# Fitting a minibinder to an SPW repeat-containing protein

A surface of nonpolar helices poses a problem of shape: oily side chains gain from burial almost anywhere, so a binder needs close fit and well-placed polar groups to settle in one orientation. The site on this SPW repeat-containing protein from Deinococcus is such a surface, with charged and polar residues scattered among aromatic and aliphatic ones.

Target sequence: MEHEAASVEDQGWARETRRAAWLLGWPRAVGVSAAVFAALGCGQVTGLLLWPQAQAWPHLWTATMLAVGALSLVLGRCGVRDWAVALGTAAFLPAAWMTVLTLQALWPTQAPMTPGFSDDSFRIAVLMVIAWNGAGLAHRLSDLRPPRRKRQAT

Starting minibinder, 90 residues: GKKDDDDDSFEDKIKKVIEDYAKENPAFVKLVIFFLARENGAPEEVQQAALNKLIDALIDELKGLSDDTDPPQKFNTLSIAPTVKLYLQQ

Predicted structure:
């Protein structure tokens, strides 16, 4: 017990320094991304309350894909890491379902019965991949800033 | 390098970055093509061809990671391969 505590203390200092940097960075990135995609899910369900025919719209998933891509570009441009943006898409479907359940509790005669999109897990997984690549592309685009302080001046 | 970057329009630079990203990430491009073909009701033959190209690109990427060929590109298998493979092959 004590031998482990002393050894852990030596490695713990280095690990604690890395963990502090980790803890301040990645939870905020994941949290912001999750909040954005949760808002998208909630907004999509709210839109179905206002326009119920959209559930049958054949381009719904194309539009959702474009929205996720655009949001991931914005998040990546704001400096959020690409894997954190991708992980944040996991909040989309739970938030959509929570909104459906909340609307059913508040307005049972007007609330949608489902989030308005299929249970196709492939489609949800594709949104995560789109977000990952959208944020990655945004990071590449951010490198286009004029290199005021770069080697070009030398 | 003196005035290497005189300035093309910002739009032209954006297009080049997008094109380069697409060339470096062929499996992602093929995923998008397949997804759009599927969701817009393309003929089944077109959907199958797009899927086969996606699967081939995913396999090539996985081989680059597991066979220790020339340094694998940073194209992340977590972004495409495991998720698509689990759903499309099972």
């Amino acid at each position: 017990m004590e031998h482990e505590a002393a050894s852990v203390e030596d490695q713990g200092w280095a690990r604690e320094t890395r963990r502090a940097a980790w803890l301040l960075g990645w939870p905020r990135a994941v949290g912001v991304s999750a909040a954005v995609f949760a808002a998208l899910g909630c907004g999509q369900v709210t839109g179905l309350l206002l326009w119920p025919q959209a559930q049958a719209w054949p381009h719904l998933w194309t539009a959702t894909m474009l929205a996720v891509g655009a949001l991931s570009l914005v998040l990546g441009r704001c400096g959020v890491r690409d894997w954190a943006v991708a992980l944040g898409t996991a909040a989309f479907l739970p938030a959509a379902w929570m909104t459906v359940l909340t609307l059913q509790a508040l307005w049972p005669t007007q609330a949608p019965m489902t989030p308005g999109f299929s249970d196709d897990s492939f489609r949800i997984a594709v949104l995560m991949v789109i977000a990952w690549n959208g944020a990655g592309l945004a990071h590449r685009l951010s490198d286009l800033r004029p290199p005021r302080r770069k080697r070009q001046a030398t | 390098g003196k005035k290497d970057d005189d300035d093309d329009s910002f739009e032209d630079k954006i297009k080049k970055v997008i094109e380069d990203y697409a060339k470096e990430n062929p499996a992602f491009v093929k995923l998008v093509i397949f997804f759009l073909a599927r969701e817009n009701g393309a003929p089944e033959e077109v959907q199958q061809a797009a899927l086969n190209k996606l699967i081939d690109a995913l396999i090539d990427e996985l081989k680059g990671l597991s066979d220790d060929t020339d340094p694998p590109q940073k194209f992340n298998t977590l972004s495409i391969a495991p998720t698509v493979k689990l759903y499309l092959q099972q």

The binder meets the target with its helices 1, 2 and 4. Each trial makes one or more swaps in the template, meaning the best design so far, and is judged against it. All structures and changes in binding are predictions, and none is measured.

## Trial 1: F35->Y

F35->Y, in helix 2, gives a predicted gain and enters the template. The ring still lies against target M65, R123 and V126 but leaves W61. Elsewhere, binder N76 and Q90 gain hydrogen bonds to target N133 and D120 respectively, while binder E39 loses packing and N40 its bond to target T62. Tyrosine may suit this partly polar patch by adding a hydroxyl to the same ring.

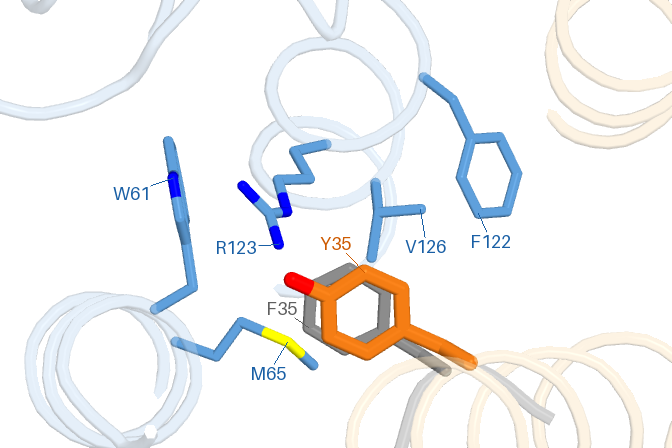
F35->Y, with the old side chain in gray, the new one in orange, and target W61, M65, F122, R123 and V126 in blue. These views use one predicted model apiece and draw its polar contacts as dashes; the discussion ignores those that don't recur across predictions.

## Trial 2: L31->I/F34->L

The helix 2 pair L31->I/F34->L brings a large predicted loss. In the template, both residues rest on target F122, and L31 also reaches target V129. The variant cannot be placed reliably on the target. Both replacements are hydrophobic, so shape probably matters here, though neither swap is tested alone.

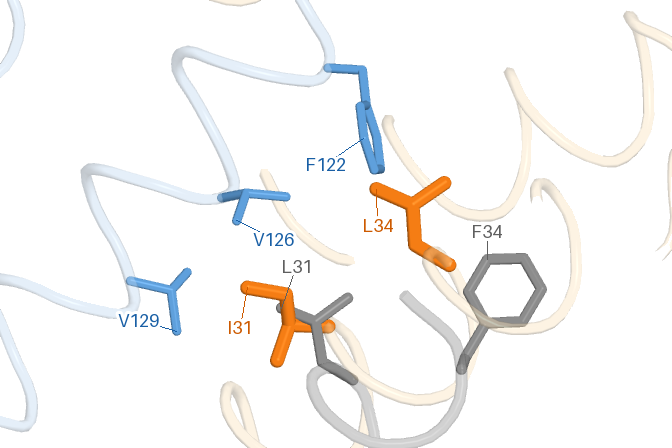
L31->I/F34->L beside target F122, V126 and V129.

## Trial 3: F28->V/T83->F

With F28->V/T83->F, in helices 2 and 4, the design is expected to be a weaker binder. The smaller V28 keeps target V129 and N133 but misses I130. F83, despite its size, touches only target A125, whereas threonine also meets F122 and V126. New contacts along helix 2 apparently do not compensate, and either swap could be responsible.

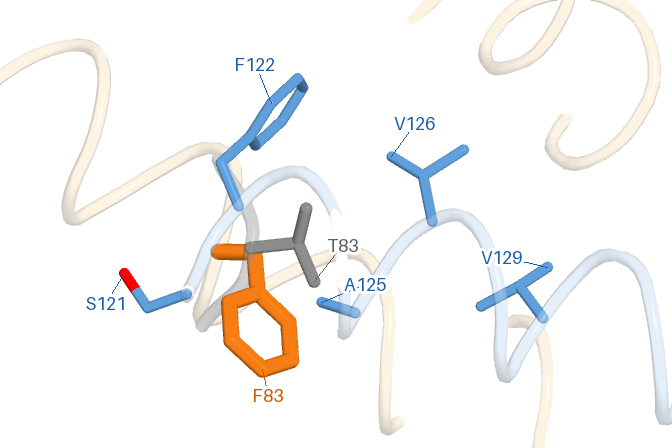
T83->F with target S121, F122, A125, V126 and V129.

## Trial 4: L86->Q/Y87->K

A large predicted loss follows L86->Q/Y87->K in helix 4. Binder L86 lies against target S121, and Y87 against target F122. Neither replacement holds a contact, the binder shifts, and its R38 loses a salt bridge to target D120. Flexible polar chains are probably a poor cover for this patch.

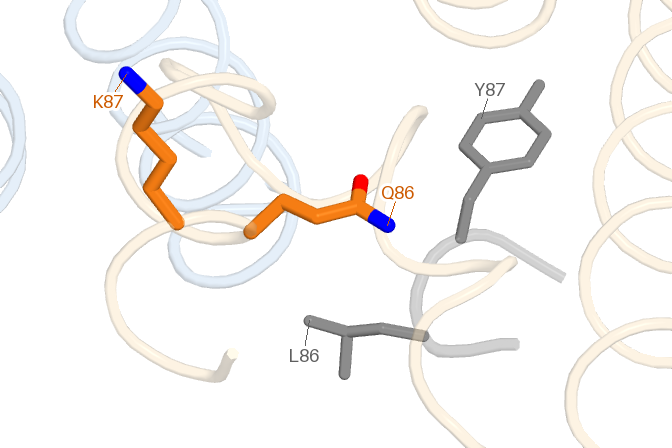
L86->Q/Y87->K, with the old binder laid onto the new pose.

## Trial 5: F10->K/F75->V

F10->K/F75->V is expected to make a much weaker binder. F10, in helix 1, leans on target R145, and F75, in helix 4, on target W132. Both contacts disappear. Lysine may be unwelcome near arginine, and valine may be too short to reach the tryptophan, but this trial cannot separate the two effects.

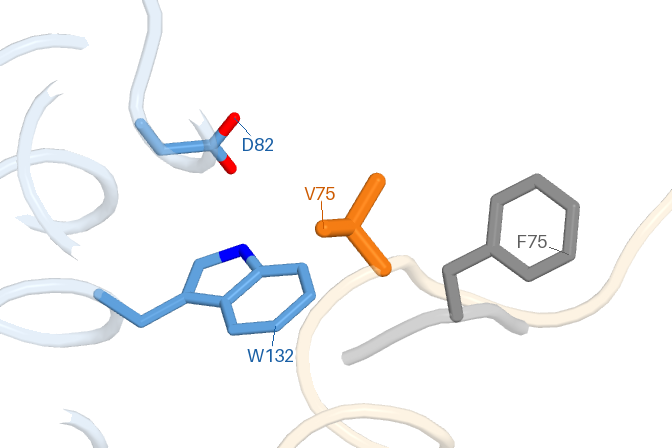
F75->V near target D82 and W132, with the old binder laid onto the new pose.

## Trial 6: N40->A

In helix 2, N40->A produces a large predicted loss. The template's asparagine only grazes target H59, and alanine makes no lasting contact. That small local difference does not readily explain the result. Farther away, binder F75, L86 and Q90 lose their target partners, which suggests a wider readjustment.

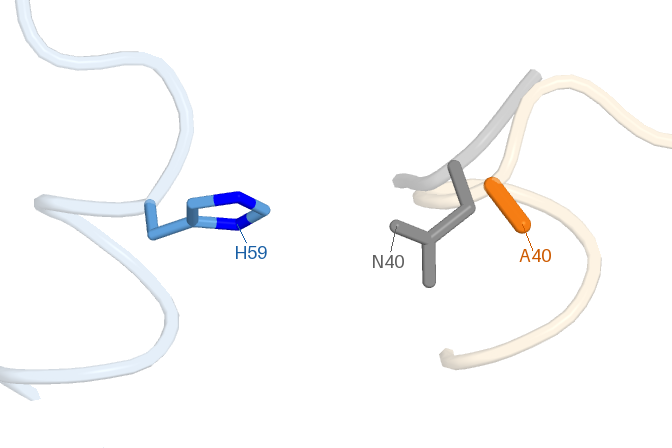
N40->A next to target H59.

## Trial 7: P26->R

The design carrying P26->R is expected to be a far weaker binder. This helix 2 proline has no persistent contact with the target, yet the variant has no dependable bound arrangement. Contacts offer no explanation, although proline's restricted backbone might help shape the binder itself.

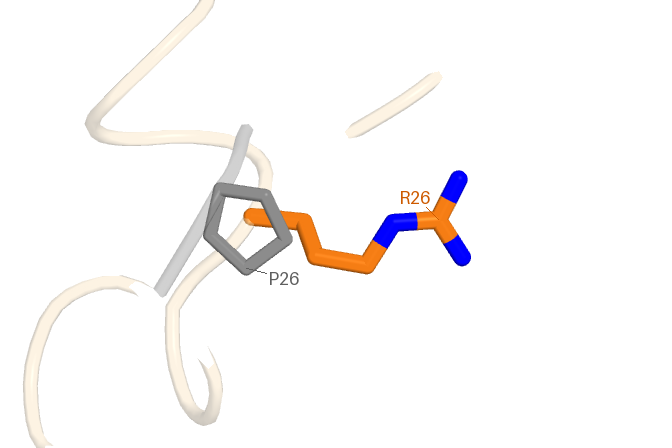
P26->R, with no target residue close enough to be drawn.

## Trial 8: R38->F

R38->F, in helix 2, leads to a large predicted loss. Arginine forms a salt bridge with target D120, and with phenylalanine the binder's position becomes uncertain. Although aromatic target residues lie nearby, a ring cannot replace the charge pairing, which is the likely cost.

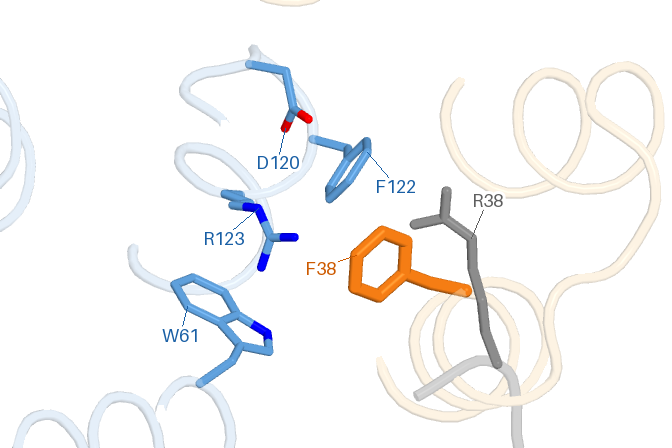
R38->F among target W61, D120, F122 and R123.

## Trial 9: F75->N

For F75->N, the predicted loss is large. The helix 4 contact with target W132 vanishes, binder N76 loses its hydrogen bond to target N133, and binder T83 parts from target F122 and A125. Neither valine earlier nor asparagine here holds the tryptophan, suggesting that a broad ring helps seat this helix.

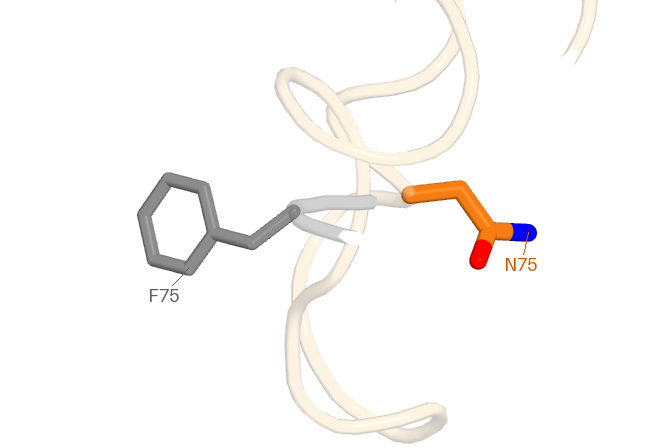
F75->N, with the old binder superimposed on the new pose.

## Trial 10: L31->Q/R38->G

A much weaker binder is expected from L31->Q/R38->G. Helix 2 gives up both the leucine that covers target F122 and V129 and the arginine that pairs with target D120, and no trustworthy placement emerges. Glycine may also loosen the helix. The result agrees with earlier swaps at these positions without isolating either.

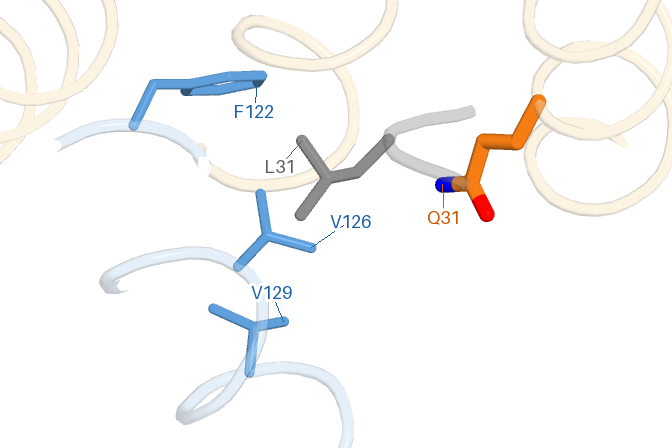
L31->Q by target F122, V126 and V129, with the variant laid onto the template's pose.

## Trial 11: K13->W

The helix 1 swap K13->W carries a large predicted loss. Lysine lies against target L144, so a larger hydrophobic group might seem suitable, but the variant finds no convincing position. Lysine's charge or its long, flexible chain may supply something that the rigid ring cannot.

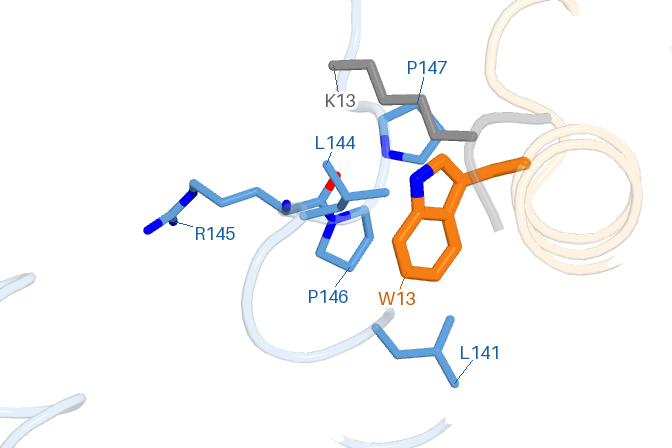
K13->W near target L141, L144, R145, P146 and P147.

## Trial 12: Y21->V

After Y21->V, in helix 1, the design is expected to be a far weaker binder. Tyrosine hydrogen-bonds to both the backbone and side chain of target N133 while lying across target G136, L137 and R140. Valine has neither the reach nor the hydroxyl, which plausibly explains why the complex cannot be modelled with confidence.

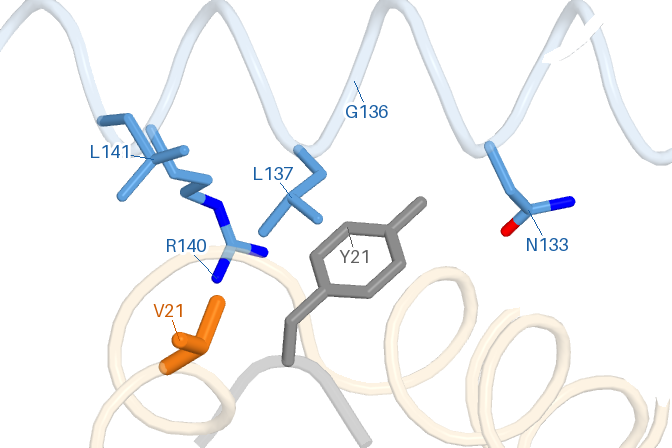
Y21->V with target N133, G136, L137, R140 and L141, the variant laid onto the template's pose.

## Trial 13: E24->K/P72->S

E24->K/P72->S results in a large predicted loss. E24, in helix 1, forms a salt bridge with target R140, while P72, in helix 4, only brushes target R81 and W132. How the variant sits is unclear. The charge reversal could turn attraction into repulsion, but losing the proline may also contribute.

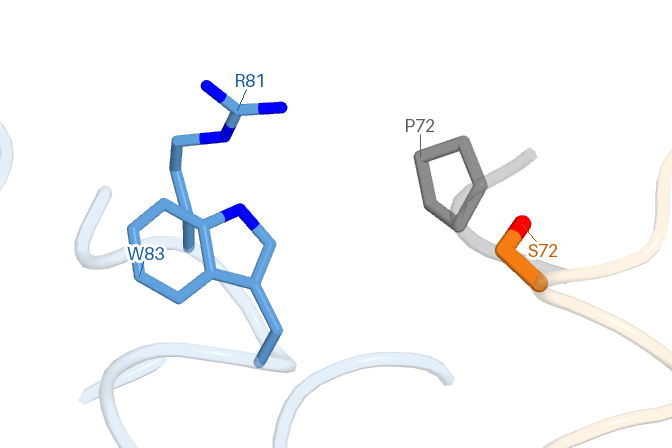
P72->S beside target R81 and W83.

## Trial 14: D8->L/L86->I

With D8->L/L86->I, the design is expected to be a stronger binder, and it becomes the template. Position 8, in a loop, holds no lasting target contact with either side chain. In helix 4, I86 keeps target S121 and adds F122. Isoleucine's branching may fit that ring better, though the gain belongs to the pair.

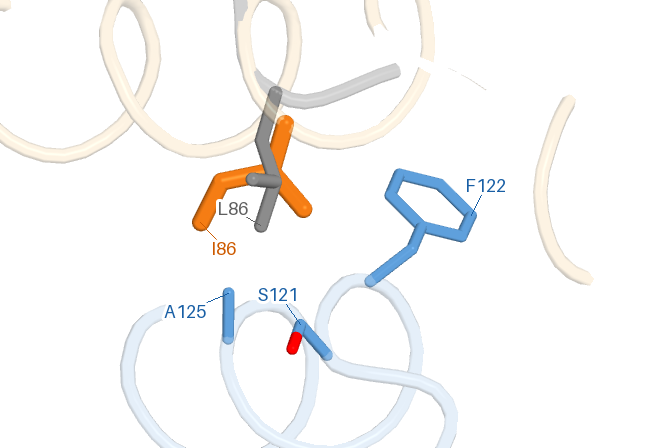
L86->I against target S121, F122 and A125.

## Trial 15: F10->P

F10->P gives a predicted loss against the updated template. The contact with target R145 goes, and proline makes none in its place. The cost may come from removing a flat face against the arginine, or from proline disturbing helix 1.

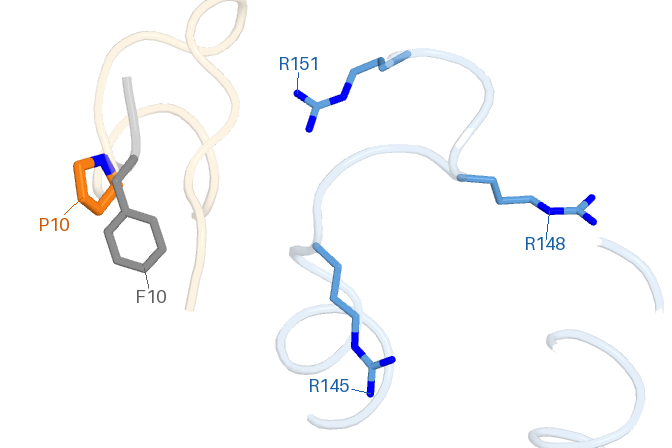
F10->P near target R145, R148 and R151.

## Trial 16: K13->N

A large predicted loss accompanies K13->N in helix 1. Asparagine actually rests on target L144, which lysine only skims in this template. However, binder Y35, L36 and T83 lose contact with target R123, M65 and V126 respectively. Since tryptophan also fares poorly, lysine may matter more for the binder's helix or charge balance than for direct contact.

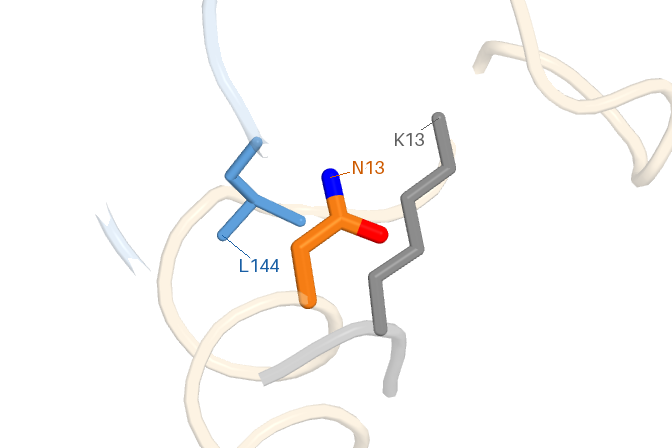
K13->N beside target L144.

## The resulting design

The best design comes from trial 14 and carries D8->L/F35->Y/L86->I. It shows a large predicted gain over the start, and its interface is modelled with confidence. In this model, binder Y35 touches target W61 and hydrogen-bonds to its backbone, and binder N40 bonds to target H59 and T62.

Final sequence: GKKDDDDLSFEDKIKKVIEDYAKENPAFVKLVIFYLARENGAPEEVQQAALNKLIDALIDELKGLSDDTDPPQKFNTLSIAPTVKIYLQQ

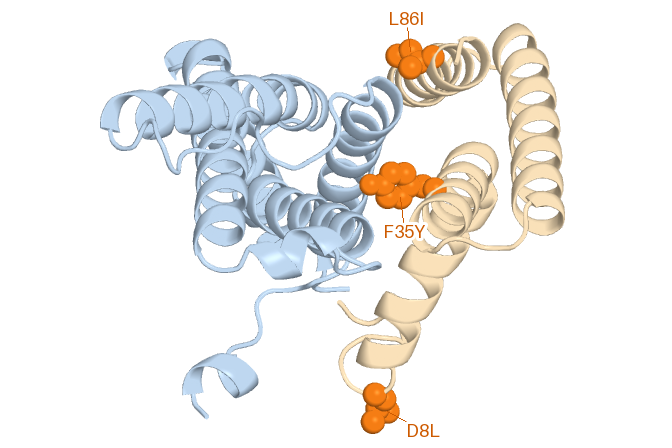
The whole final complex, with the target in pale blue, the binder in pale orange and the side chains changed by D8->L/F35->Y/L86->I as orange spheres.

## What this target wants from a binder

The predictions favor closely fitted, largely nonpolar cover for the target helix running from F122 to I130. Binder F28, L31, F34, T83, I86 and Y87 supply it, with most converging on target F122. Their individual roles are less certain because all are tested in paired swaps. Single swaps support aromatic rings at binder positions 10 and 75, facing target R145 and W132, and tyrosines at 21 and 35, where a ring and a hydroxyl can both find partners.

Around this core, the models favor complementary charges, with binder R38 opposite target D120 and, less certainly, binder E24 opposite target R140. They also favor keeping binder K13, P26 and N40, whose contacts understate their predicted importance. They argue against shrinking the interface rings, putting polar chains in place of hydrophobic ones, breaking the salt bridges, or assuming that a bulkier side chain will pack better.